Side-chain swaps in a minibinder against Nocardia NrdH

The target was the glutaredoxin-like protein NrdH from Nocardia.

Target sequence: MTAPKITVYGKPACPGCAMTTKRLDALGVPYTYRDITTDPAAYDTVRMLGYQAVPVVVAGDIHFGGGFRNNELKQLASTFHTAPDITALERAAEKYLMGEDAA

Starting minibinder sequence: SHLAMLFFELLAKALAKSKDFNKALEIVEDIVLEIIYKKLSKTKDKKEQEKLLKEMDFILDFAKEMKKMPEPSLEEPEEYFKNNFKDFLQ

In silico complex, binder last:
Amino acid sequence: MTAPKITVYGKPACPGCAMTTKRLDALGVPYTYRDITTDPAAYDTVRMLGYQAVPVVVAGDIHFGGGFRNNELKQLASTFHTAPDITALERAAEKYLMGEDAA
Amino acid sequence: SHLAMLFFELLAKALAKSKDFNKALEIVEDIVLEIIYKKLSKTKDKKEQEKLLKEMDFILDFAKEMKKMPEPSLEEPEEYFKNNFKDFLQ
């Protein structure tokens, strides 16, 4: 498992959405953009997370939105650029799933 | 632009109080982005919204270029900005 995928949910004519993507681009954070007006599954996801408005950013278990959230975007970028070695975490999870905790 | 001049004026003031160039740059960037967002939130004029988003692009480009500059001397941070950006600091 690599670093969590980052998804930005937005729509056309959404200034907060535009600011959010511009900020992520400047922070060097890659993301997938999903348009809630043309993608019903994306719309449903935003609503299930409890948001009434875009932009909404989702990164693994973390989500935030309802507008441009500069502090949360910076925090996300900080963890993304200093992410630990995911391979070691994946090995630990695999060992746990196989029922081998120690040796 | 007007926001670019504000950015440099705030950065010079922040560096007078802090010798951490990257921290000062981050603080000023945050302040200017918040100003842009507040302005965007108050207008429904598509033309003004487009202008503000272009101003954001400009500020982000300035911040990126500032990060590429050699870090100012701890002794003379204000002089560093005068020597390298005097046209913007007037």
């Amino acid at each position: 498992m690599t670093a969590p995928k980052i998804t930005v949910y937005g729509k056309p004519a959404c200034p907060g959405c535009a600011m959010t993507t511009k900020r992520l681009d400047a922070l060097g954070v890659p993301y997938t953009y999903r348009d809630i007006t043309t993608d019903p599954a994306a719309y449903d996801t935003v609503r299930m997370l409890g948001y009434q408005a875009v932009p909404v950013v989702v990164a693994g278990d973390i989500h935030f939105g309802g507008g441009f959230r500069n502090n949360e975007l910076k925090q996300l970028a900080s963890t993304f650029h200093t992410a630990p070695d995911i391979t070691a975490l994946e090995r630990a999870a695999e060992k746990y799933l196989m029922g081998e905790d120690a040796a | 632009s007007h926001l670019a001049m504000l950015f440099f004026e705030l950065l010079a003031k922040a560096l007078a109080k802090s010798k951490d160039f990257n921290k000062a740059l981050e603080i000023v960037e945050d302040i200017v982005l918040e100003i842009i967002y507040k302005k965007l939130s108050k207008t429904k004029d598509k033309k003004e919204q487009e202008k503000l988003l272009k101003e954001m692009d400009f500020i982000l480009d300035f911040a990126k270029e500032m990060k590429k500059m050699p870090e100012p001397s701890l002794e003379e941070p204000e002089e560093y900005f005068k020597n390298n950006f005097k046209d913007f600091l007037q």

All structures and binding outcomes described here were predicted by computation, and none was measured.

The first candidate carried D30E and was far inferior to the starting design by the score. In the starting design, D30 on binder helix 2 formed salt bridges with target R23 and K74, packed against K74 and hydrogen-bonded to N70. With glutamate, the binder could not be placed reliably on the target. Since the charge was unchanged, the extra methylene probably put the carboxylate out of register with these partners. The starting design remained the template, the design on which further swaps were made.

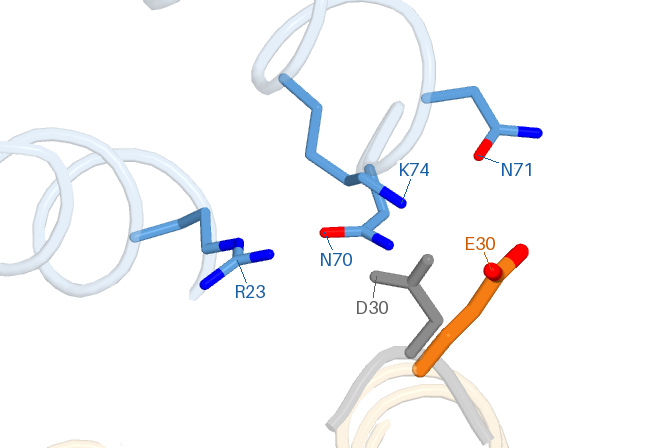
D30E near target R23, N70, N71 and K74, with the old side chain in gray, the new one in orange and target residues in blue. Only one of the repeated predictions is pictured each time, with dashes for its possible hydrogen bonds; only those that persist from model to model count as bonds in the text.

L40T, further along helix 2, was superior by the score. Leucine had rested against target P15 and M19, whereas threonine kept only P15, and binder M56 gained a contact with target F68. The shorter side chain may have let the helices settle more comfortably around M19. This candidate became the template.

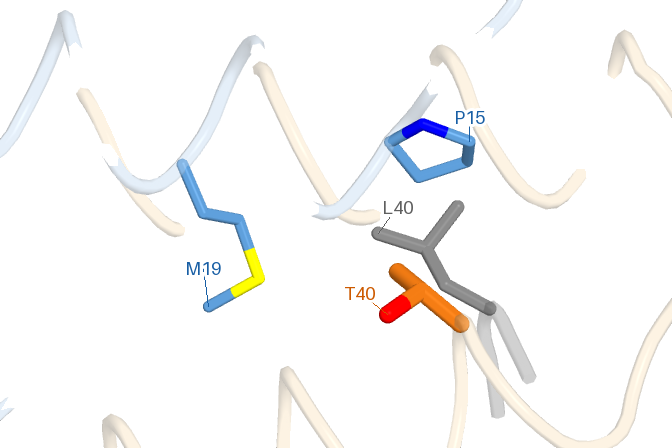
L40T beside target P15 and M19.

Combining E29A, L33A and L53N gave a far inferior score and was not carried forward. In the template, E29 paired with target R23, L33 lay against the same arginine, and L53 on helix 3 covered target A18 and K22. The candidate had no dependable binding pose. Loss of a charge pair and of nonpolar surface on both helices was a plausible cause, although the three effects could not be separated.

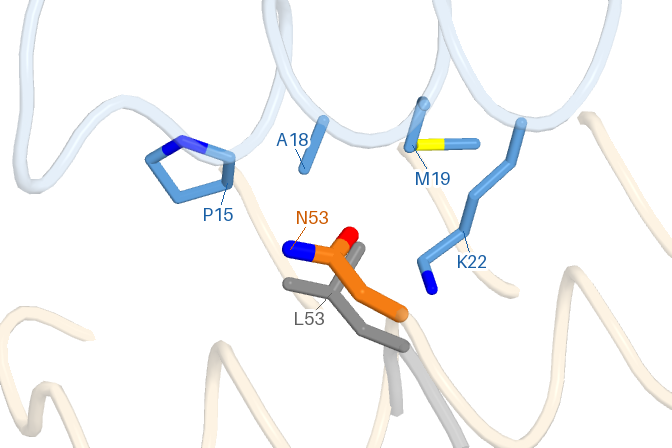
L53N laid onto the earlier pose, with target P15, A18, M19 and K22.

The score placed the next candidate, E29S with D30Y, plainly below the template. Both acids that had engaged target R23 were gone, and the binder adopted a different pose. S29 made no lasting contact, while Y30 left the R23, N70 and K74 site to pack against target L89, E90 and A93 and hydrogen-bond to E90. The acidic pair thus appeared to help set where the binder docked. Neither swap was kept.

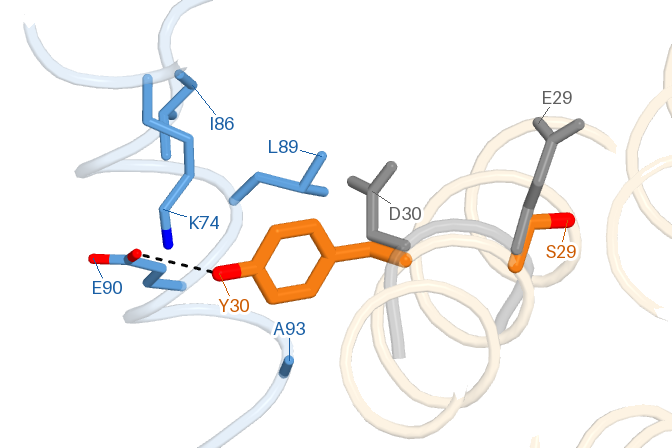
D30Y and E29S, with the old binder laid onto the new pose and target K74, I86, L89, E90 and A93 drawn.

E26M, M56N and L60E together were far inferior by the score, and the template stood. Binder E26 had formed a salt bridge with target K74. On helix 3, M56 had reached target M19, K22, R23 and F68, and L60 had covered K22 and A26. No trustworthy pose emerged. Placing an amide and an acid in this largely nonpolar packing may have been costly, but the missing salt bridge could also have contributed.

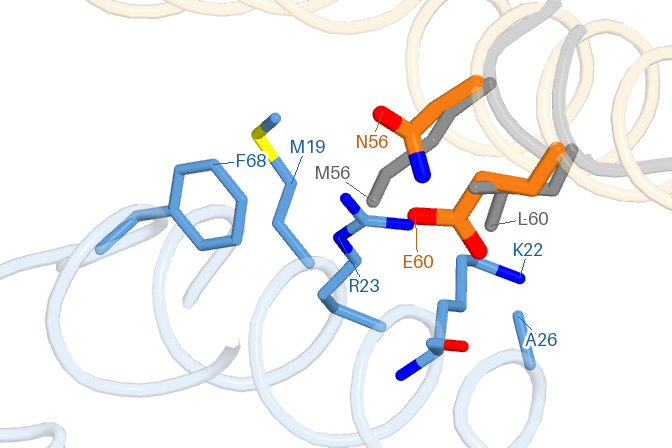
M56N and L60E laid onto the earlier pose, with target M19, K22, R23, A26 and F68.

A candidate with D30E, L33I and M56L also scored far below the template and was dropped. Each swap preserved chemical class but altered shape, at D30 beside target R23, N70 and K74, at L33 against R23, and at M56 in the middle of the interface. Its docking was uncertain. D30E alone had been comparably damaging in the starting design, so little could be concluded about the two nonpolar swaps.

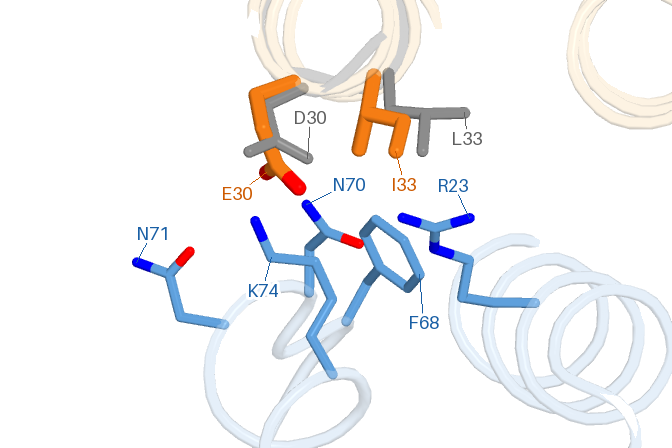
D30E and L33I laid onto the earlier pose, with target R23, F68, N70, N71 and K74.

On its own, L33H proved far inferior by the score and was discarded. The packing of leucine against target R23 gave way to a complex with no well-defined pose. An arginine offers a hydrocarbon stem as well as a charged tip, and the flat, polar imidazole probably suited that surface less well than leucine did.

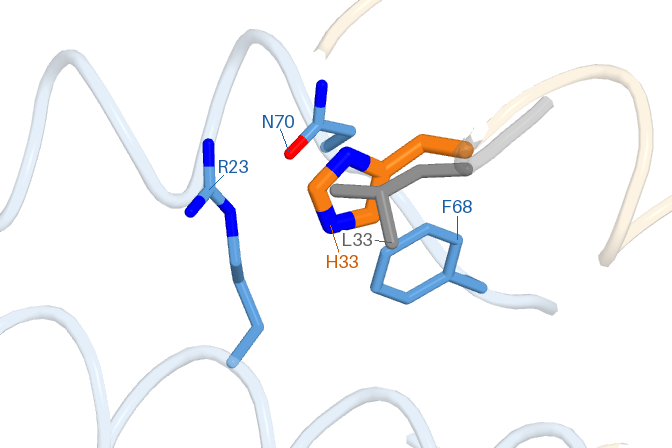
L33H laid onto the earlier pose, with target R23, F68 and N70.

Q49F with L53F scored far lower than the template, which was retained. These residues lay one turn apart on helix 3, with Q49 against target P15 and L53 against A18 and K22. The doubly aromatic candidate could not be docked with any certainty. The rings may have been too bulky for the space along the target helix, though either one alone could have been responsible.

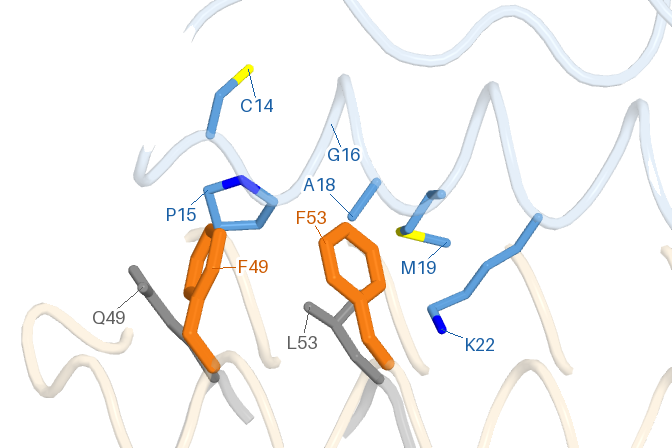
L53F and Q49F laid onto the earlier pose, with target C14, P15, G16, A18, M19 and K22.

The single swap E29D was far inferior by the score and was set aside. Glutamate had formed a salt bridge with target R23, but aspartate only grazed it, presumably because it was one methylene too short. Together with D30E, this suggested that the neighboring acids were not interchangeable: in this pose, position 29 needed the longer one and position 30 the shorter.

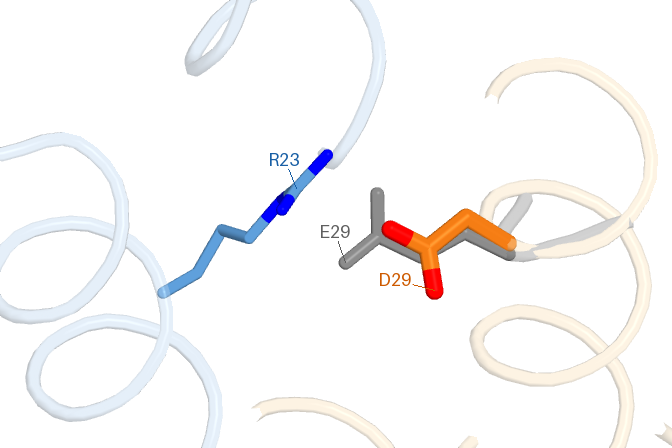
E29D beside target R23.

When E29D was joined by L53Q and M56L, the score was again far inferior and the template was unchanged. Besides shortening the acid facing target R23, the swaps put an amide where L53 had covered A18 and K22, and a branched side chain where M56 had reached M19, K22, R23 and F68. The pose was unreliable. E29D could have accounted for the drop by itself, leaving the other swaps unresolved.

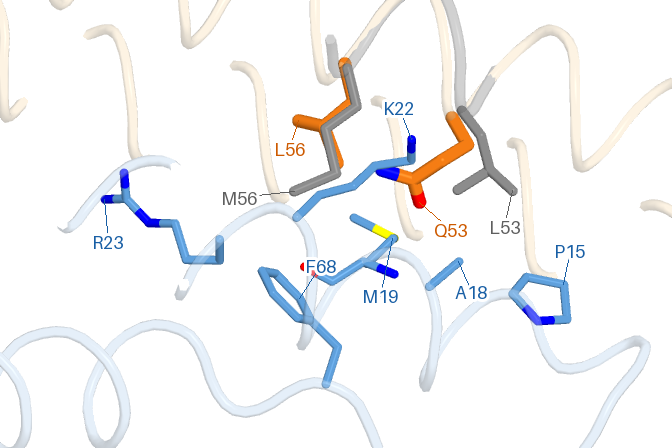
M56L and L53Q laid onto the earlier pose, with target P15, A18, M19, K22, R23 and F68.

Pairing E29D with I36A likewise produced a far inferior score, and the pair was not adopted. In the template, E29 held target R23 and I36 packed against target M19, but this candidate found no convincing placement. Alanine would be expected to cover less of the methionine, although any such cost was obscured by E29D.

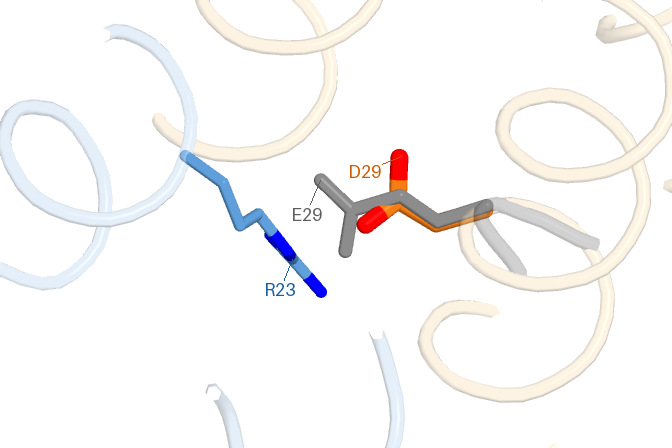
E29D laid onto the earlier pose, with target R23.

I31E on helix 2 and A63V on helix 3 made a candidate that was superior by the score. Neither position touched the target consistently before or after, and the salt bridge between binder E26 and target K74 disappeared. The contacts did not explain the gain, which may have arisen within the binder's own fold, but the E26 bridge was evidently dispensable. Both swaps entered the template.

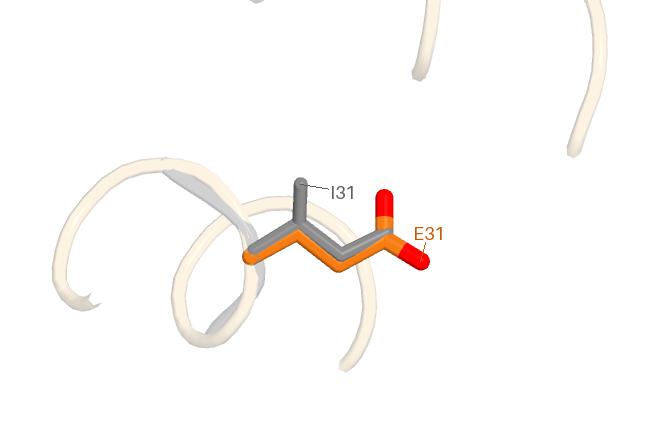
I31E, with no target residue close enough to be drawn.

With S41Q, E50K and M56T, the score was about level with the template, so none was taken up. Binder positions 41 and 50 made no sustained contact in either form. T56 retained target M19 and K22 but lost the R23 and F68 contacts of methionine, while binder L60 picked up R23 and Y37 picked up G16. These new contacts may have offset the loss. At least in this combination, position 56 tolerated a smaller, partly polar residue.

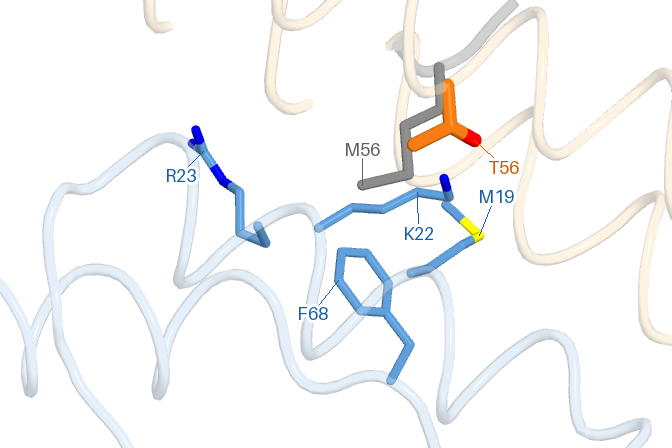
M56T with target M19, K22, R23 and F68.

By the score, A4I, S41Q and E78L together were superior, and they formed the new template. Binder positions 4 and 78, on helices 1 and 4, stayed clear of the interface. Q41 brushed target P15 and G16, where serine had made no regular contact. Binder Y37 gained G16, and M56 lost F68. Because S41Q and the same Y37 contact had also appeared in the preceding, level candidate, neither clearly explained the gain. The two distant swaps may have improved the binder's internal packing, but no swap was tested alone.

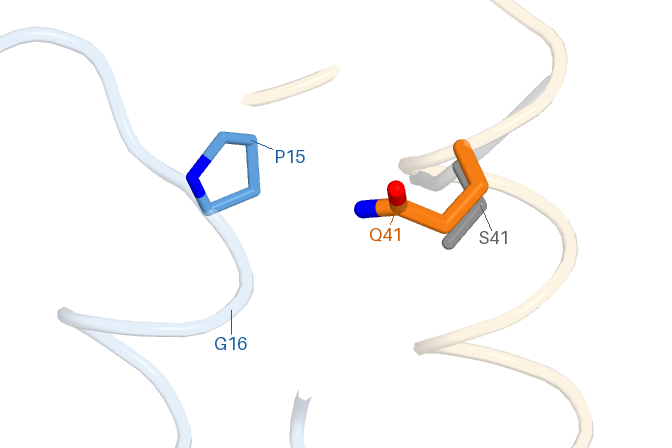
S41Q beside target P15 and G16.

D45S, K68S and Q90N left the score essentially unchanged and were not retained. Binder positions 45 and 90 lay in loop regions and position 68 on helix 3, and none engaged the target before or after. Exchanging polar side chains away from the interface seemed to matter little.

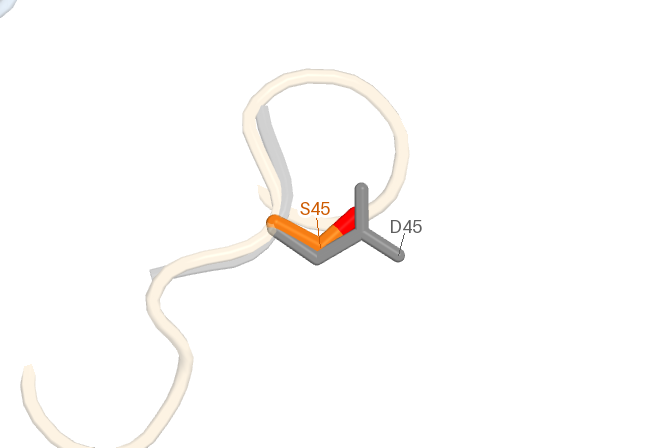
D45S, with no target residue close enough to be drawn.

The candidate bearing Q49I and K51H was comparable to the template by the score and did not replace it. Isoleucine packed against target P15 just as glutamine had, while binder position 51 stayed out of contact. The proline ring apparently accepted either medium-sized side chain, with no evident reward for the more hydrophobic one.

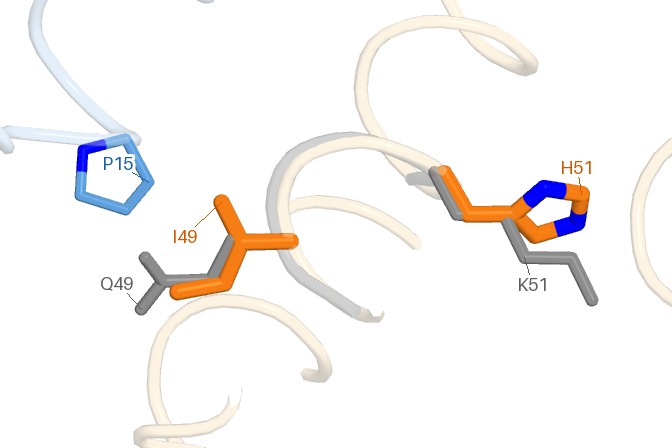
Q49I and K51H with target P15.

E34D made no appreciable difference to the score, and the template was kept. Although position 34 lay on helix 2 beside L33, neither acid had a stable contact with the target. The shortening that had been so costly at position 29 was tolerated here, probably because there was no target partner to reach.

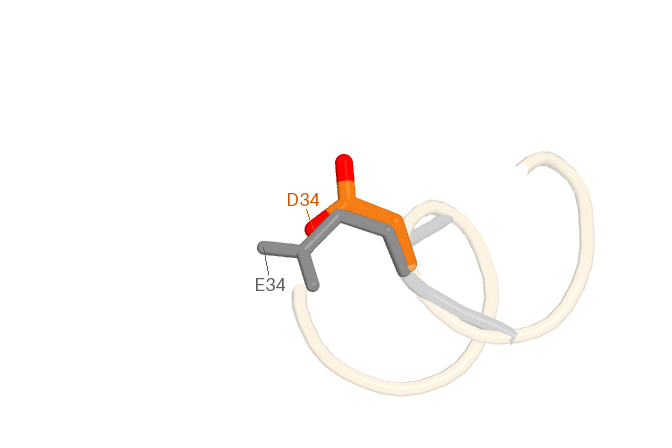
E34D, with no target residue close enough to be drawn.

I36F, Q41N and D57L yielded a far inferior score and were rejected. In the template, I36 lay against target M19, Q41 skimmed P15 and G16, and D57 on helix 3 both packed against K22 and formed a salt bridge with it. The candidate lacked a credible pose. Crowding of M19 by phenylalanine and removal of the lysine's charge partner were both plausible causes, but the swaps were not separated.

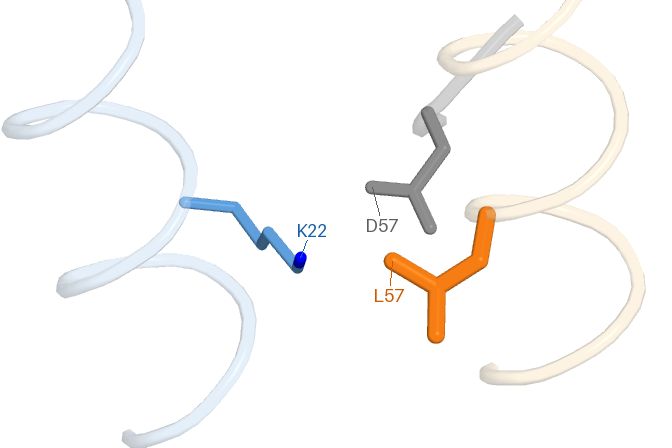
D57L beside target K22.

A combination of E34D, E48K and Q90N roughly matched the template's score without displacing it. None of these binder positions held a contact with the target in either design. Even the charge reversal at position 48 had no apparent effect, consistent with its lying outside the interface.

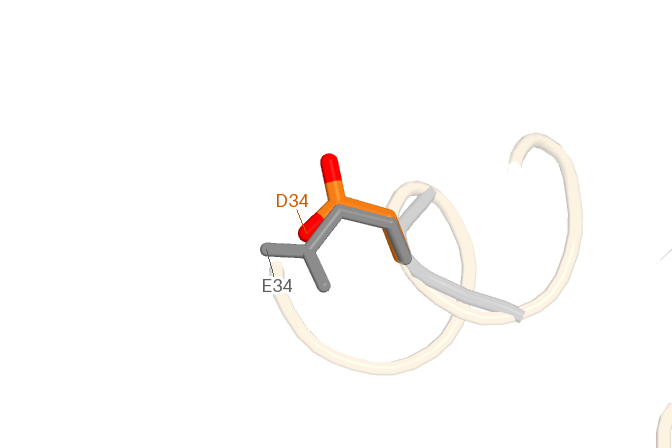
E34D, without any target residue near enough to appear.

The best design overall was therefore the template carrying A4I, I31E, L40T, S41Q, A63V and E78L. It was far superior to the starting design by the score, and its interface was predicted with confidence.

Final minibinder sequence: SHLIMLFFELLAKALAKSKDFNKALEIVEDEVLEIIYKKTQKTKDKKEQEKLLKEMDFILDFVKEMKKMPEPSLEEPLEYFKNNFKDFLQ

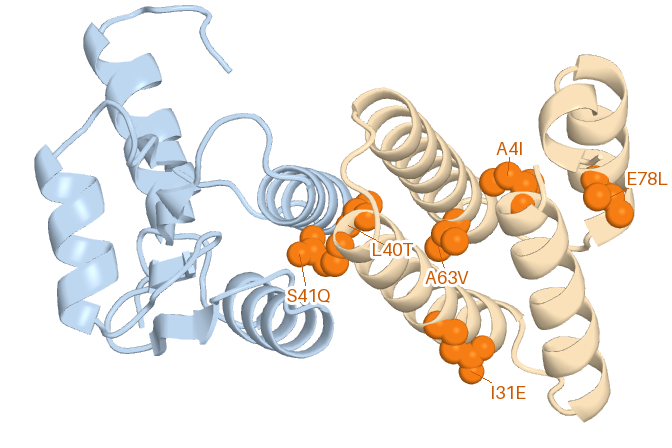
The final complex, with the target in pale blue, the binder in pale orange and side chains that differ from the start as orange spheres.

The predictions favored a binder whose helices 2 and 3 met the target's basic residues with precisely placed acids and covered the adjoining nonpolar surface. The clearest preferences, each supported by a single swap, were glutamate at binder position 29 to reach target R23, aspartate at 30 to engage R23, N70 and K74, and a nonpolar leucine at 33, which in the final design lay against R23 and F68. Threonine was preferred to leucine at position 40, beside target P15.

The remaining interface was supported less directly. Binder Y37, never varied, packed against target G16, M19, G67 and F68 and hydrogen-bonded to the F68 backbone. Aliphatic side chains at binder positions 36, 53 and 60 covered target M19, A18, K22 and A26, and D57 paired with K22. These four were changed only in combinations, all of which scored far lower. There was some latitude at position 56, which took methionine or threonine, and at 49, which took glutamine or isoleucine.

The predictions argued against changing the length or charge of the acids at 29 and 30 and against histidine at 33. More tentatively, they disfavored new aromatic bulk facing target P15 through K22, polar replacements for the leucines at 53 and 60, and loss of the acid at 57. Swaps away from the interface were neutral or accompanied gains, so the modelled target favored keeping this core intact while the binder was refined around it.